# Side-chain replacements in a minibinder for YedF

The target was the bacterial selenium metabolism protein YedF.

Target sequence: MNNVVDARGLSCPLPVLKAKEAIEKGDEKIEVLVDNNTALENVTRLAKSKGFAVVHQKSVEGDWQIFISREKS

Starting binder, 88 residues: SNVVLNDDEIEKLIKKFIKRLKKLLAKLAKKKIKKGKKEKALKDVKEILIFADFHFNDLKKKPGLTLKEFEREEKEFMRSVVAYFDQN

Structure prediction before any mutation:
């Protein structure tokens, strides 16, 4: 993974602000780690509003991995 | 104390919080504007207000929300905003 943003343990709105910074850097693929559903929802909403595709999965420890990729079309 | 809030109380508290948040954001943005970062500062203010609206309206849907819980969410949100502007 070329760009991983670890936002676990951070209070709203820090996870979504860190994801915003990563998206604004222009990376094509970004992974964001969060530890609660609210952060998952907000990061997902932000990325989709900017035209990115989002897929997520739950880790063994119960954290969320959010995979954000630039959509071409 | 740990008083459970009704819908009207929550609406009033959200409006009061947003008003205070706008004042804080204006103060923080003013410092960034003096450093020549006006466009980013104004964009951040707009997006943070959107995030606050989503977050606190989601809290409104939570049954049994207490004043103590609401005040904790306010303090944590304000602290995170200040930290963001200090680092960016």
């Amino acid at each position: 993974m070329n760009n991983v943003v670890d936002a676990r343990g951070l209070s709203c709105p820090l996870p979504v602000l860190k994801a915003k910074e990563a998206i604004e850097k222009g990376d094509e693929k970004i992974e964001v780690l969060v530890d609660n559903n609210t952060a998952l929802e907000n990061v997902t909403r932000l990325a989709k509003s900017k035209g990115f595709a989002v897929v997520h999965q739950k880790s063994v420890e119960g954290d969320w991995q959010i995979f954000i990729s630039r959509e071409k079309s | 104390s740990n008083v459970v809030l009704n819908d009207d109380e929550i609406e009033k508290l959200i409006k009061k919080f947003i008003k205070r948040l706008k004042k804080l954001l204006a103060k923080l943005a003013k410092k960034k504007i003096k450093k020549g970062k006006k466009e980013k500062a104004l964009k951040d203010v707009k997006e943070i207000l959107i995030f606050a609206d989503f977050h606190f309206n989601d809290l409104k849907k939570k049954p049994g929300l207490t004043l103590k819980e609401f005040e904790r969410e306010e303090k944590e949100f304000m602290r995170s905003v200040v930290a963001y502007f200090d680092q960016n």

All structures and outcomes here were predicted by computer, and none was confirmed by experiment.

## The binder's second and third helices

Round 1 changed the binder's His55 to Ile, in helix 2. The starting design could not be placed reliably on YedF, so the histidine had no known partners. The variant came out behind in the prediction. Its placement was also uncertain, leaving no contacts to explain why.

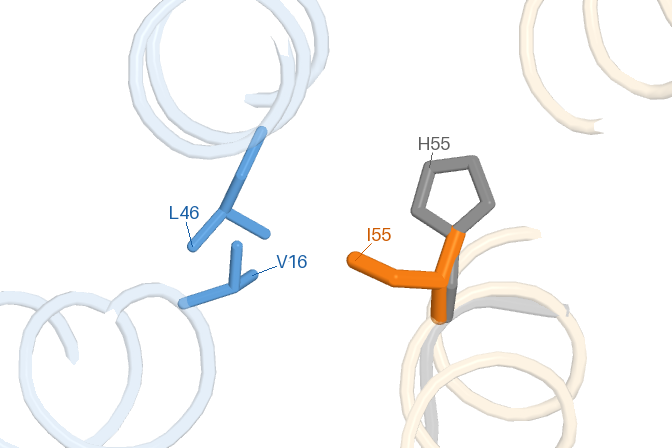
His55 to Ile near target Val16 and Leu46, with the old binder laid onto the new pose, the old side chain gray, the new one orange and target residues blue. Throughout, dashed lines are the polar contacts of just the one model drawn; the text goes by what most predictions agree on, which may be fewer bonds.

Round 2 returned to the start and changed Tyr84 to Val in helix 3, where the contacts were equally unknown. The predicted effect was negative. Again, no dependable pose emerged to suggest a reason.

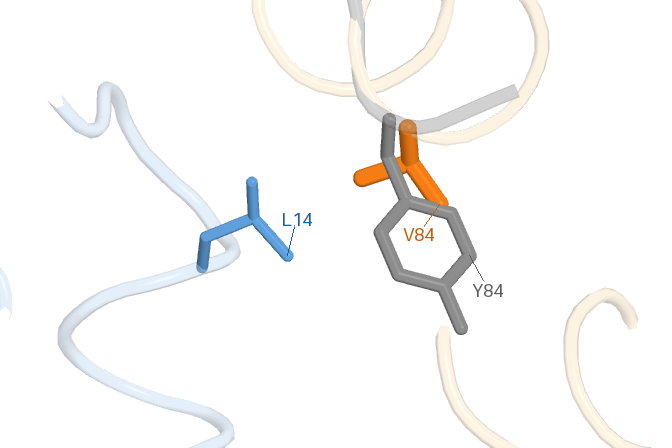
Tyr84 to Val near target Leu14, with the old binder laid onto the new pose.

Round 3 tried Tyr84 to Arg, putting a positive charge at the same position. This variant came out behind as well. It had no settled pose, and the starting design remained the parent sequence, the best so far and the basis for the next replacement.

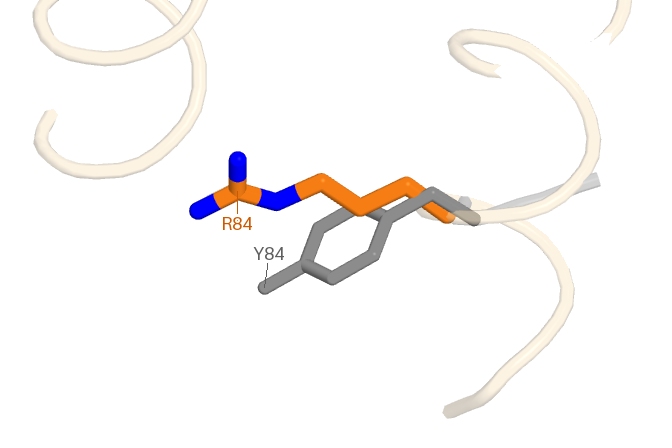
Tyr84 to Arg, with the old binder laid onto the new pose and no target residue near enough to draw.

Round 4 reversed a charge in helix 2 with Lys43 to Asp. The lysine's partners were unknown. The variant came out ahead in the prediction and became the parent sequence. The binder now had a defined pose, in which Asp43 formed salt bridges with the target's Lys20 and Lys50, despite lying near its like-charged Glu24. Those lysines probably repelled another lysine and attracted a carboxylate.

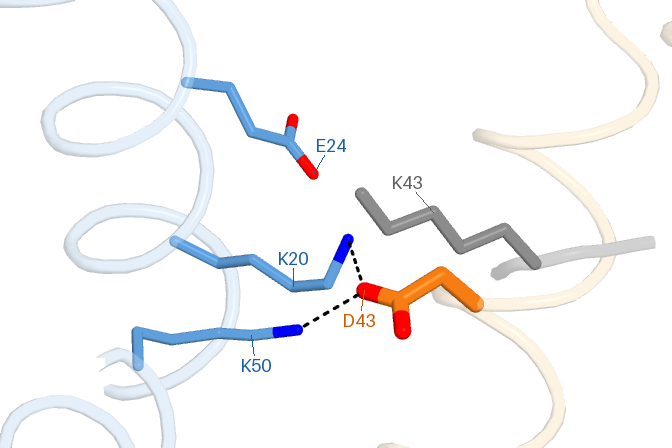
Lys43 to Asp beside target Lys20, Glu24 and Lys50.

Round 5 combined Phe54 to Ile with Tyr84 to Ile. Phe54 had rested against the target's Arg45, and Tyr84 against its Leu17 and Glu21. The modelled interface deteriorated sharply, and the pose became unreliable. Isoleucine may have lacked the reach of the aromatic rings, but this round could not apportion the loss between the replacements.

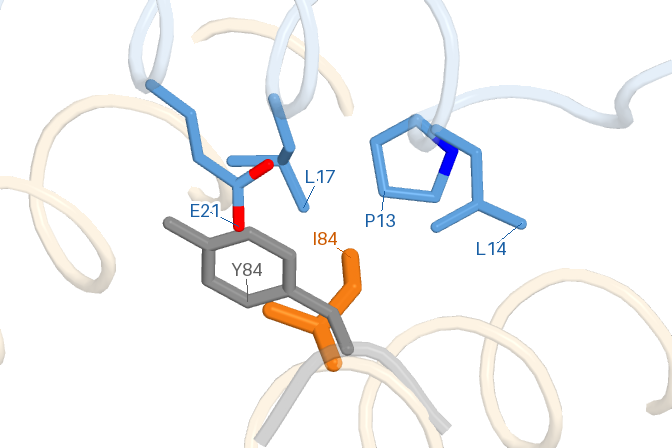
Tyr84 to Ile near target Pro13, Leu14, Leu17 and Glu21, with the variant laid onto the earlier pose.

Round 6 changed Ser80 to Gly, removing a helix 3 side chain that lay against the target's Leu14. The prediction was essentially unchanged, and serine was kept. Glycine only grazed the target's Pro13 and Leu14, which suggests that the serine's packing had contributed little.

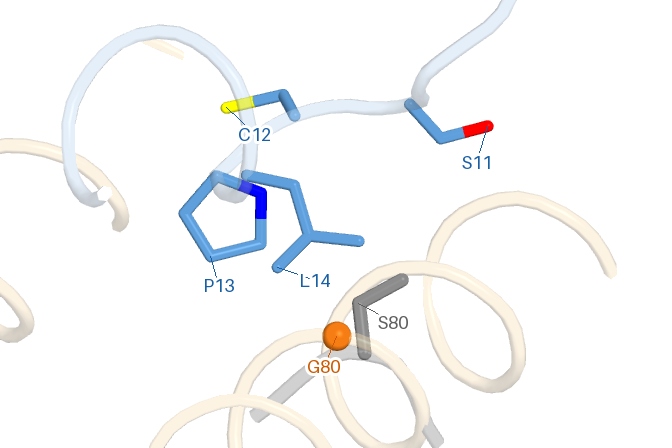
Ser80 to Gly beside target Ser11, Cys12, Pro13 and Leu14.

Round 7 took that neighbor of the target's Leu14 to the opposite extreme of size, with Ser80 to Trp. The predicted effect was strongly negative. The binder could no longer be placed with confidence, plausibly because the indole ring needed more room than the site offered.

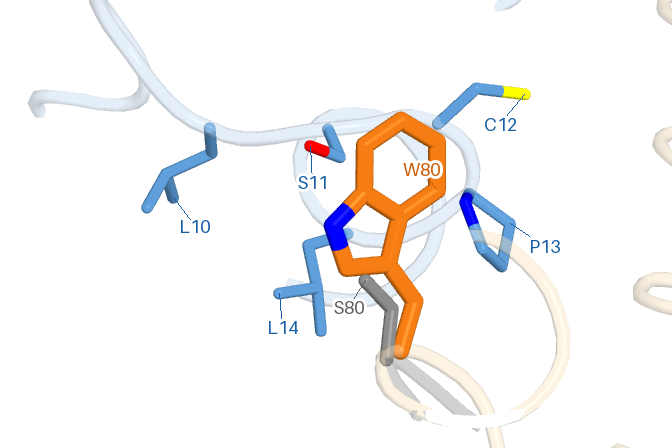
Ser80 to Trp near target Leu10 through Leu14, with the variant laid onto the earlier pose.

## Around the target's Lys20 and Glu24

Round 8 changed the binder's Asp44 to His in helix 2. The aspartate had formed a salt bridge with the target's Lys20 while sitting near its Glu24. The variant came out far behind in the prediction and had no reliable pose. Histidine is mostly neutral, so the missing negative charge was a likely contributor.

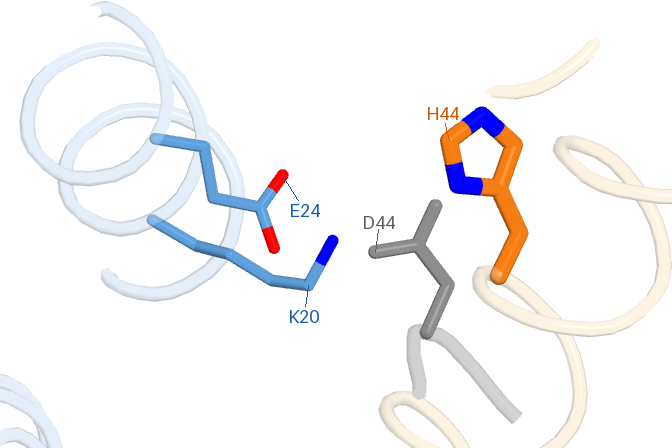
Asp44 to His beside target Lys20 and Glu24.

Round 9 tried Asp44 to Asn, keeping roughly the shape of this salt-bridging residue without its charge. The modelled interface deteriorated, and the pose was again uncertain. An amide can form hydrogen bonds, but it apparently could not stand in for the carboxylate.

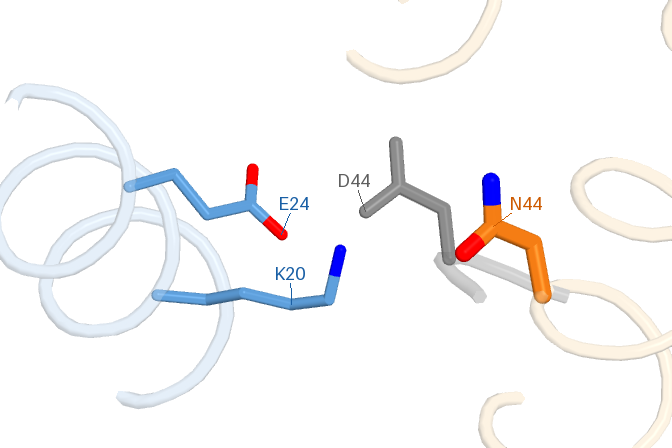
Asp44 to Asn beside target Lys20 and Glu24.

Round 10 put a large ring opposite the target's Lys20, with Asp44 to Trp. The predicted effect was negative, so Asp44 stayed. Tryptophan merely brushed that lysine. The binder's Lys40 lost its salt bridge to target Glu24 and its proximity to Lys20, and binder Glu47 left target Leu46, although Tyr84 gained contact with target Leu14. All three replacements of Asp44 removed its charge, the simplest shared explanation, but the contacts did not show why histidine fared worst.

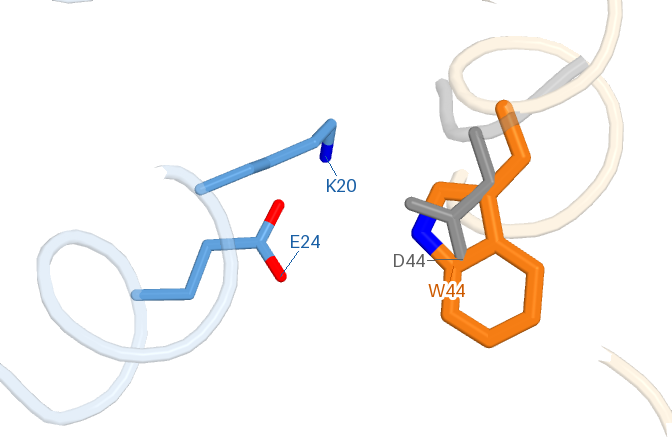
Asp44 to Trp beside target Lys20 and Glu24.

## A binder loop and the middle of the interface

Round 11 changed Asn6 to Asp, at a binder loop position with no consistent contact with YedF. The variant finished about level in the prediction and was not kept. Asp6 found no steady partner either. The binder's Glu47 lost a salt bridge to target Lys50, and its Phe51 lost contact with target Leu46, at no evident cost.

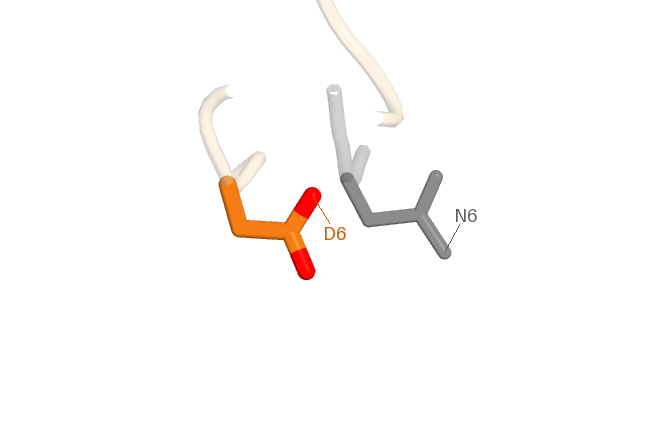
Asn6 to Asp, with no target residue near enough to draw.

Round 12 paired Phe51 to Gln with His55 to Leu, both in helix 2. Phe51 had lain against the target's Pro13, Val16 and Leu46, and His55 against its Cys12. The modelled interface improved greatly, and both replacements entered the parent sequence.

Gln51 still touched the target's Pro13 and Val16, and now also packed against its Asn42 and hydrogen-bonded to it. Leu55 had no persistent target contact. Nearby, the binder's Glu47 gained contact with target Val16 and gave up its bridge to Lys50. Glutamine may suit this mixed surface because its methylene groups can cover nonpolar residues while its amide meets a polar one. Leucine also favors helices more than histidine does. Neither replacement was tested alone, however, so the credit belongs to the pair.

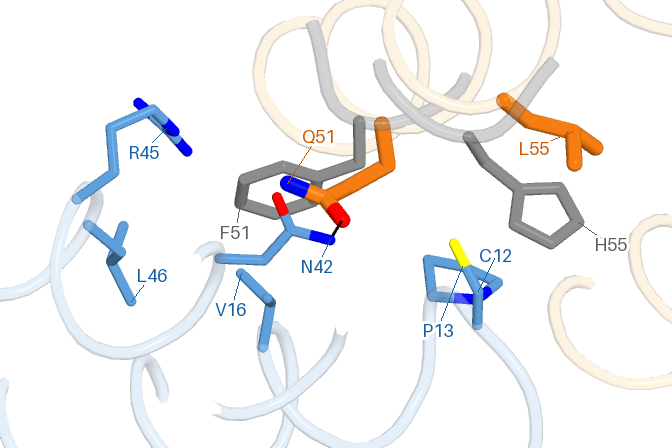
Phe51 to Gln and His55 to Leu among target Cys12, Pro13, Val16, Asn42, Arg45 and Leu46.

Round 13 tried Tyr84 to Ile by itself, replacing the ring that touched the target's Leu17 and Glu21. It came out behind in the prediction. Ile84 contacted the target's Leu14 and Leu17, and Ser80 reached its Pro13, but the binder's Asn88 lost a hydrogen bond to target Glu21. As valine had hinted earlier, a short, branched side chain seemed a poor substitute for the ring.

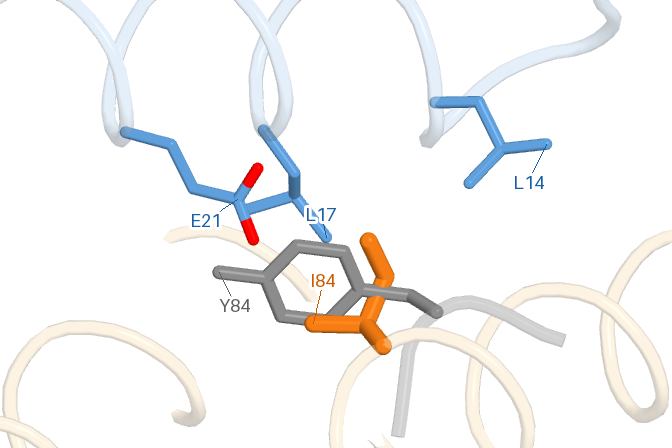
Tyr84 to Ile beside target Leu14, Leu17 and Glu21.

Round 14 changed Glu47 to Ile in helix 2. The glutamate had leaned on the target's Val16 and Lys20 and formed a salt bridge with its Arg45. The predicted effect was about neutral. Ile47 lay against the target's Leu17 and Lys20, so nonpolar packing may have made up for the lost bridge.

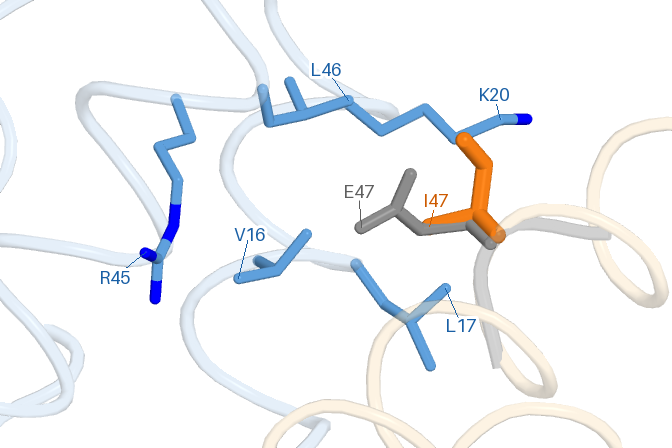
Glu47 to Ile among target Val16, Leu17, Lys20, Arg45 and Leu46.

Round 15 tried Glu47 to Leu, again removing the partner of the target's Arg45. The modelled interface held about steady, and glutamate stayed in the parent sequence. Leucine touched the target's Val16, Leu17, Lys20 and Leu46, yet this broader contact brought no clear gain. Charge pairing and hydrophobic packing appeared to be worth about the same here.

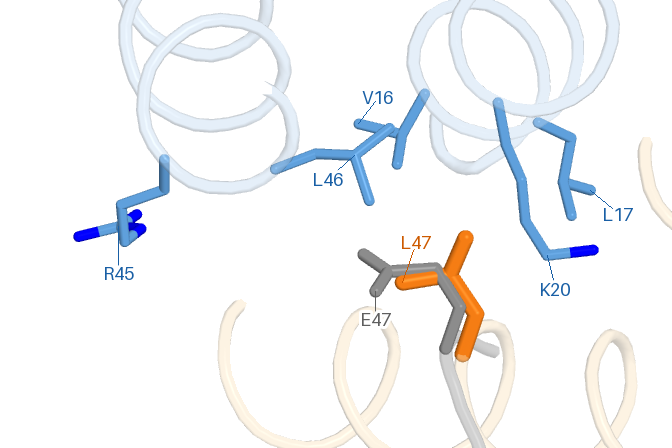
Glu47 to Leu among target Val16, Leu17, Lys20, Arg45 and Leu46.

## The target-facing side of helix 3

Round 16 combined the binder's Phe77 to Leu with Ser80 to Phe. Phe77 had covered the target's Cys12 and Pro13, while Ser80 touched its Leu14. The variant fell far behind in the prediction. Leu77 kept only Pro13, Phe80 spread over the target's Pro13, Leu14 and Leu17, and the binder's Asn88 gained packing against target Glu21. Too much bulk at position 80 would fit the tryptophan result, but losing the ring at 77 could also have been responsible.

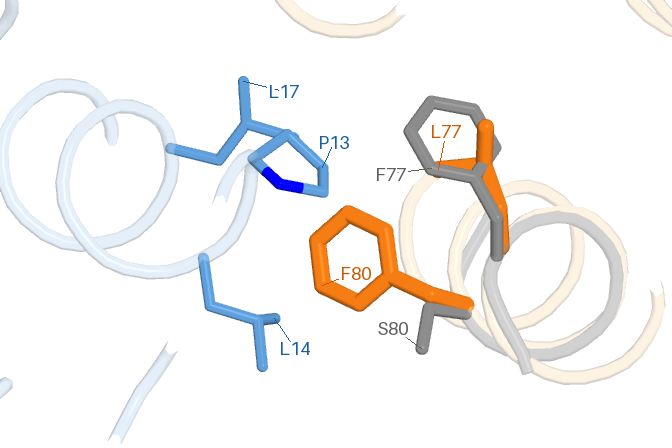
Phe77 to Leu and Ser80 to Phe near target Pro13, Leu14 and Leu17, with the old binder laid onto the new pose.

Round 17 changed Ser80 to Asn, at the same contact with the target's Leu14. The predicted effect was positive, and the variant became the parent sequence. Asn80 retained that contact and formed hydrogen bonds to the backbone of the target's Ser11 and Cys12, as well as to the Ser11 side chain. The binder's Glu76 also came to rest against Ser11. Loops often leave backbone groups free for hydrogen bonding, and asparagine was probably long enough to reach them without the crowding of a ring.

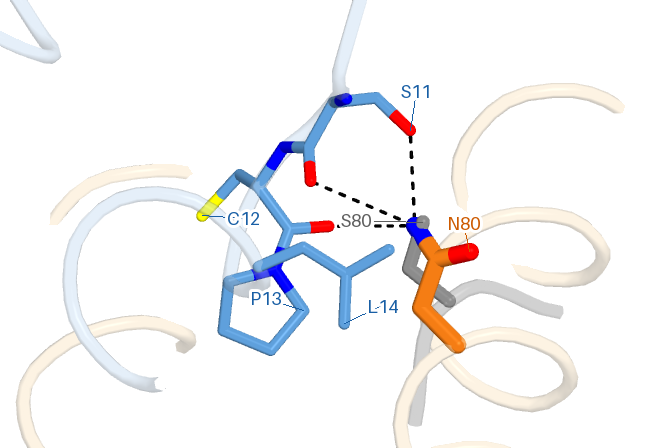
Ser80 to Asn beside target Ser11, Cys12, Pro13 and Leu14.

Round 18 revisited Tyr84 to Arg, now with the tyrosine resting on the target's Leu17. The modelled interface deteriorated severely, and no trustworthy pose remained. A flexible, charged side chain was probably ill suited to covering leucine, in keeping with round 3.

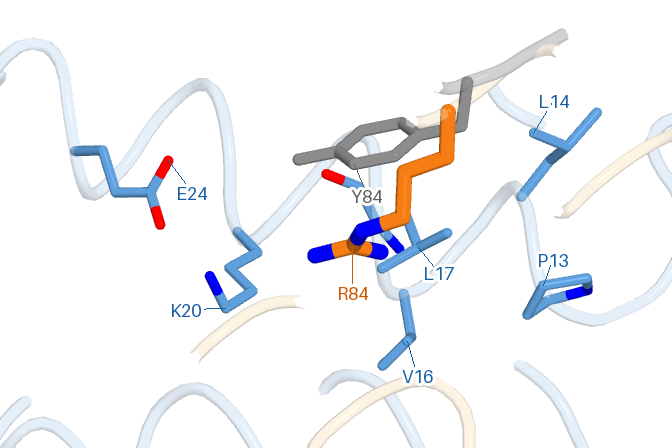
Tyr84 to Arg near target Pro13, Leu14, Val16, Leu17, Lys20 and Glu24, with the variant laid onto the earlier pose.

Round 19 changed Tyr84 to Phe, removing only the hydroxyl from the ring over the target's Leu17. The prediction hardly moved, and tyrosine was retained. Phe84 lay against the target's Leu17 and Glu21. Set beside the valine, isoleucine and arginine results, this suggests that the ring mattered and the hydroxyl was dispensable.

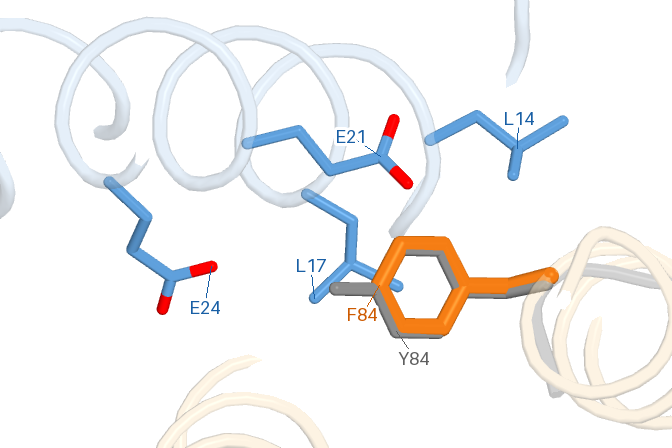
Tyr84 to Phe beside target Leu14, Leu17, Glu21 and Glu24.

## The whole interface

The best design was the round 17 variant, carrying Lys43 to Asp, Phe51 to Gln, His55 to Leu and Ser80 to Asn. It came out far ahead of the start in the prediction, with a confidently modelled interface.

Final binder: SNVVLNDDEIEKLIKKFIKRLKKLLAKLAKKKIKKGKKEKALDDVKEILIQADFLFNDLKKKPGLTLKEFEREEKEFMRNVVAYFDQN

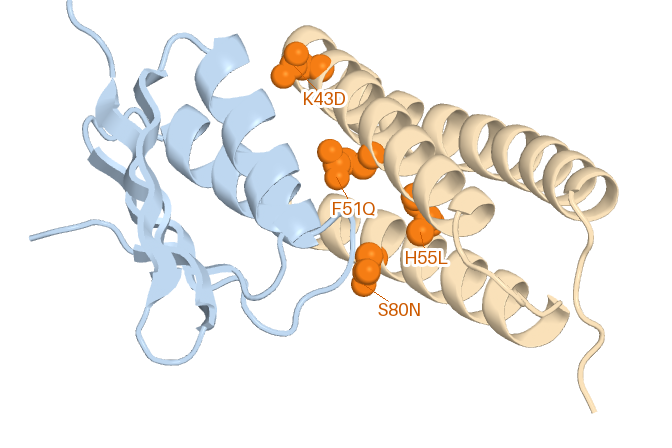
The final complex, with the target pale blue, the binder pale orange and the side chains that differ from the start as orange spheres.

On the binder's helix 2, the predictions favor aspartates at 43 and 44, both pairing with YedF's Lys20 and Asp43 also with its Lys50. Position 47 accepts glutamate, isoleucine or leucine. Gln51, which spans the target's Pro13, Val16 and Asn42, is favored in combination with Leu55.

On helix 3, they favor a compact amide at 80 to hydrogen-bond with the target's Ser11 and Cys12, and an aromatic ring at 84 over its Leu17. The binder's Phe54 and Phe77, which finished against the target's Asn42 and its Cys12 and Pro13 respectively, seem worth keeping, though each was replaced only as part of a pair. Other modelled contacts were never tested directly, including binder Ile48 on target Leu17 and the hydrogen bonds from binder Gln87 and Asn88 to target Glu21.

The predictions argue against lysine at binder position 43, loss of the negative charge at 44, a bulky ring at 80, and a short branched side chain or arginine at 84.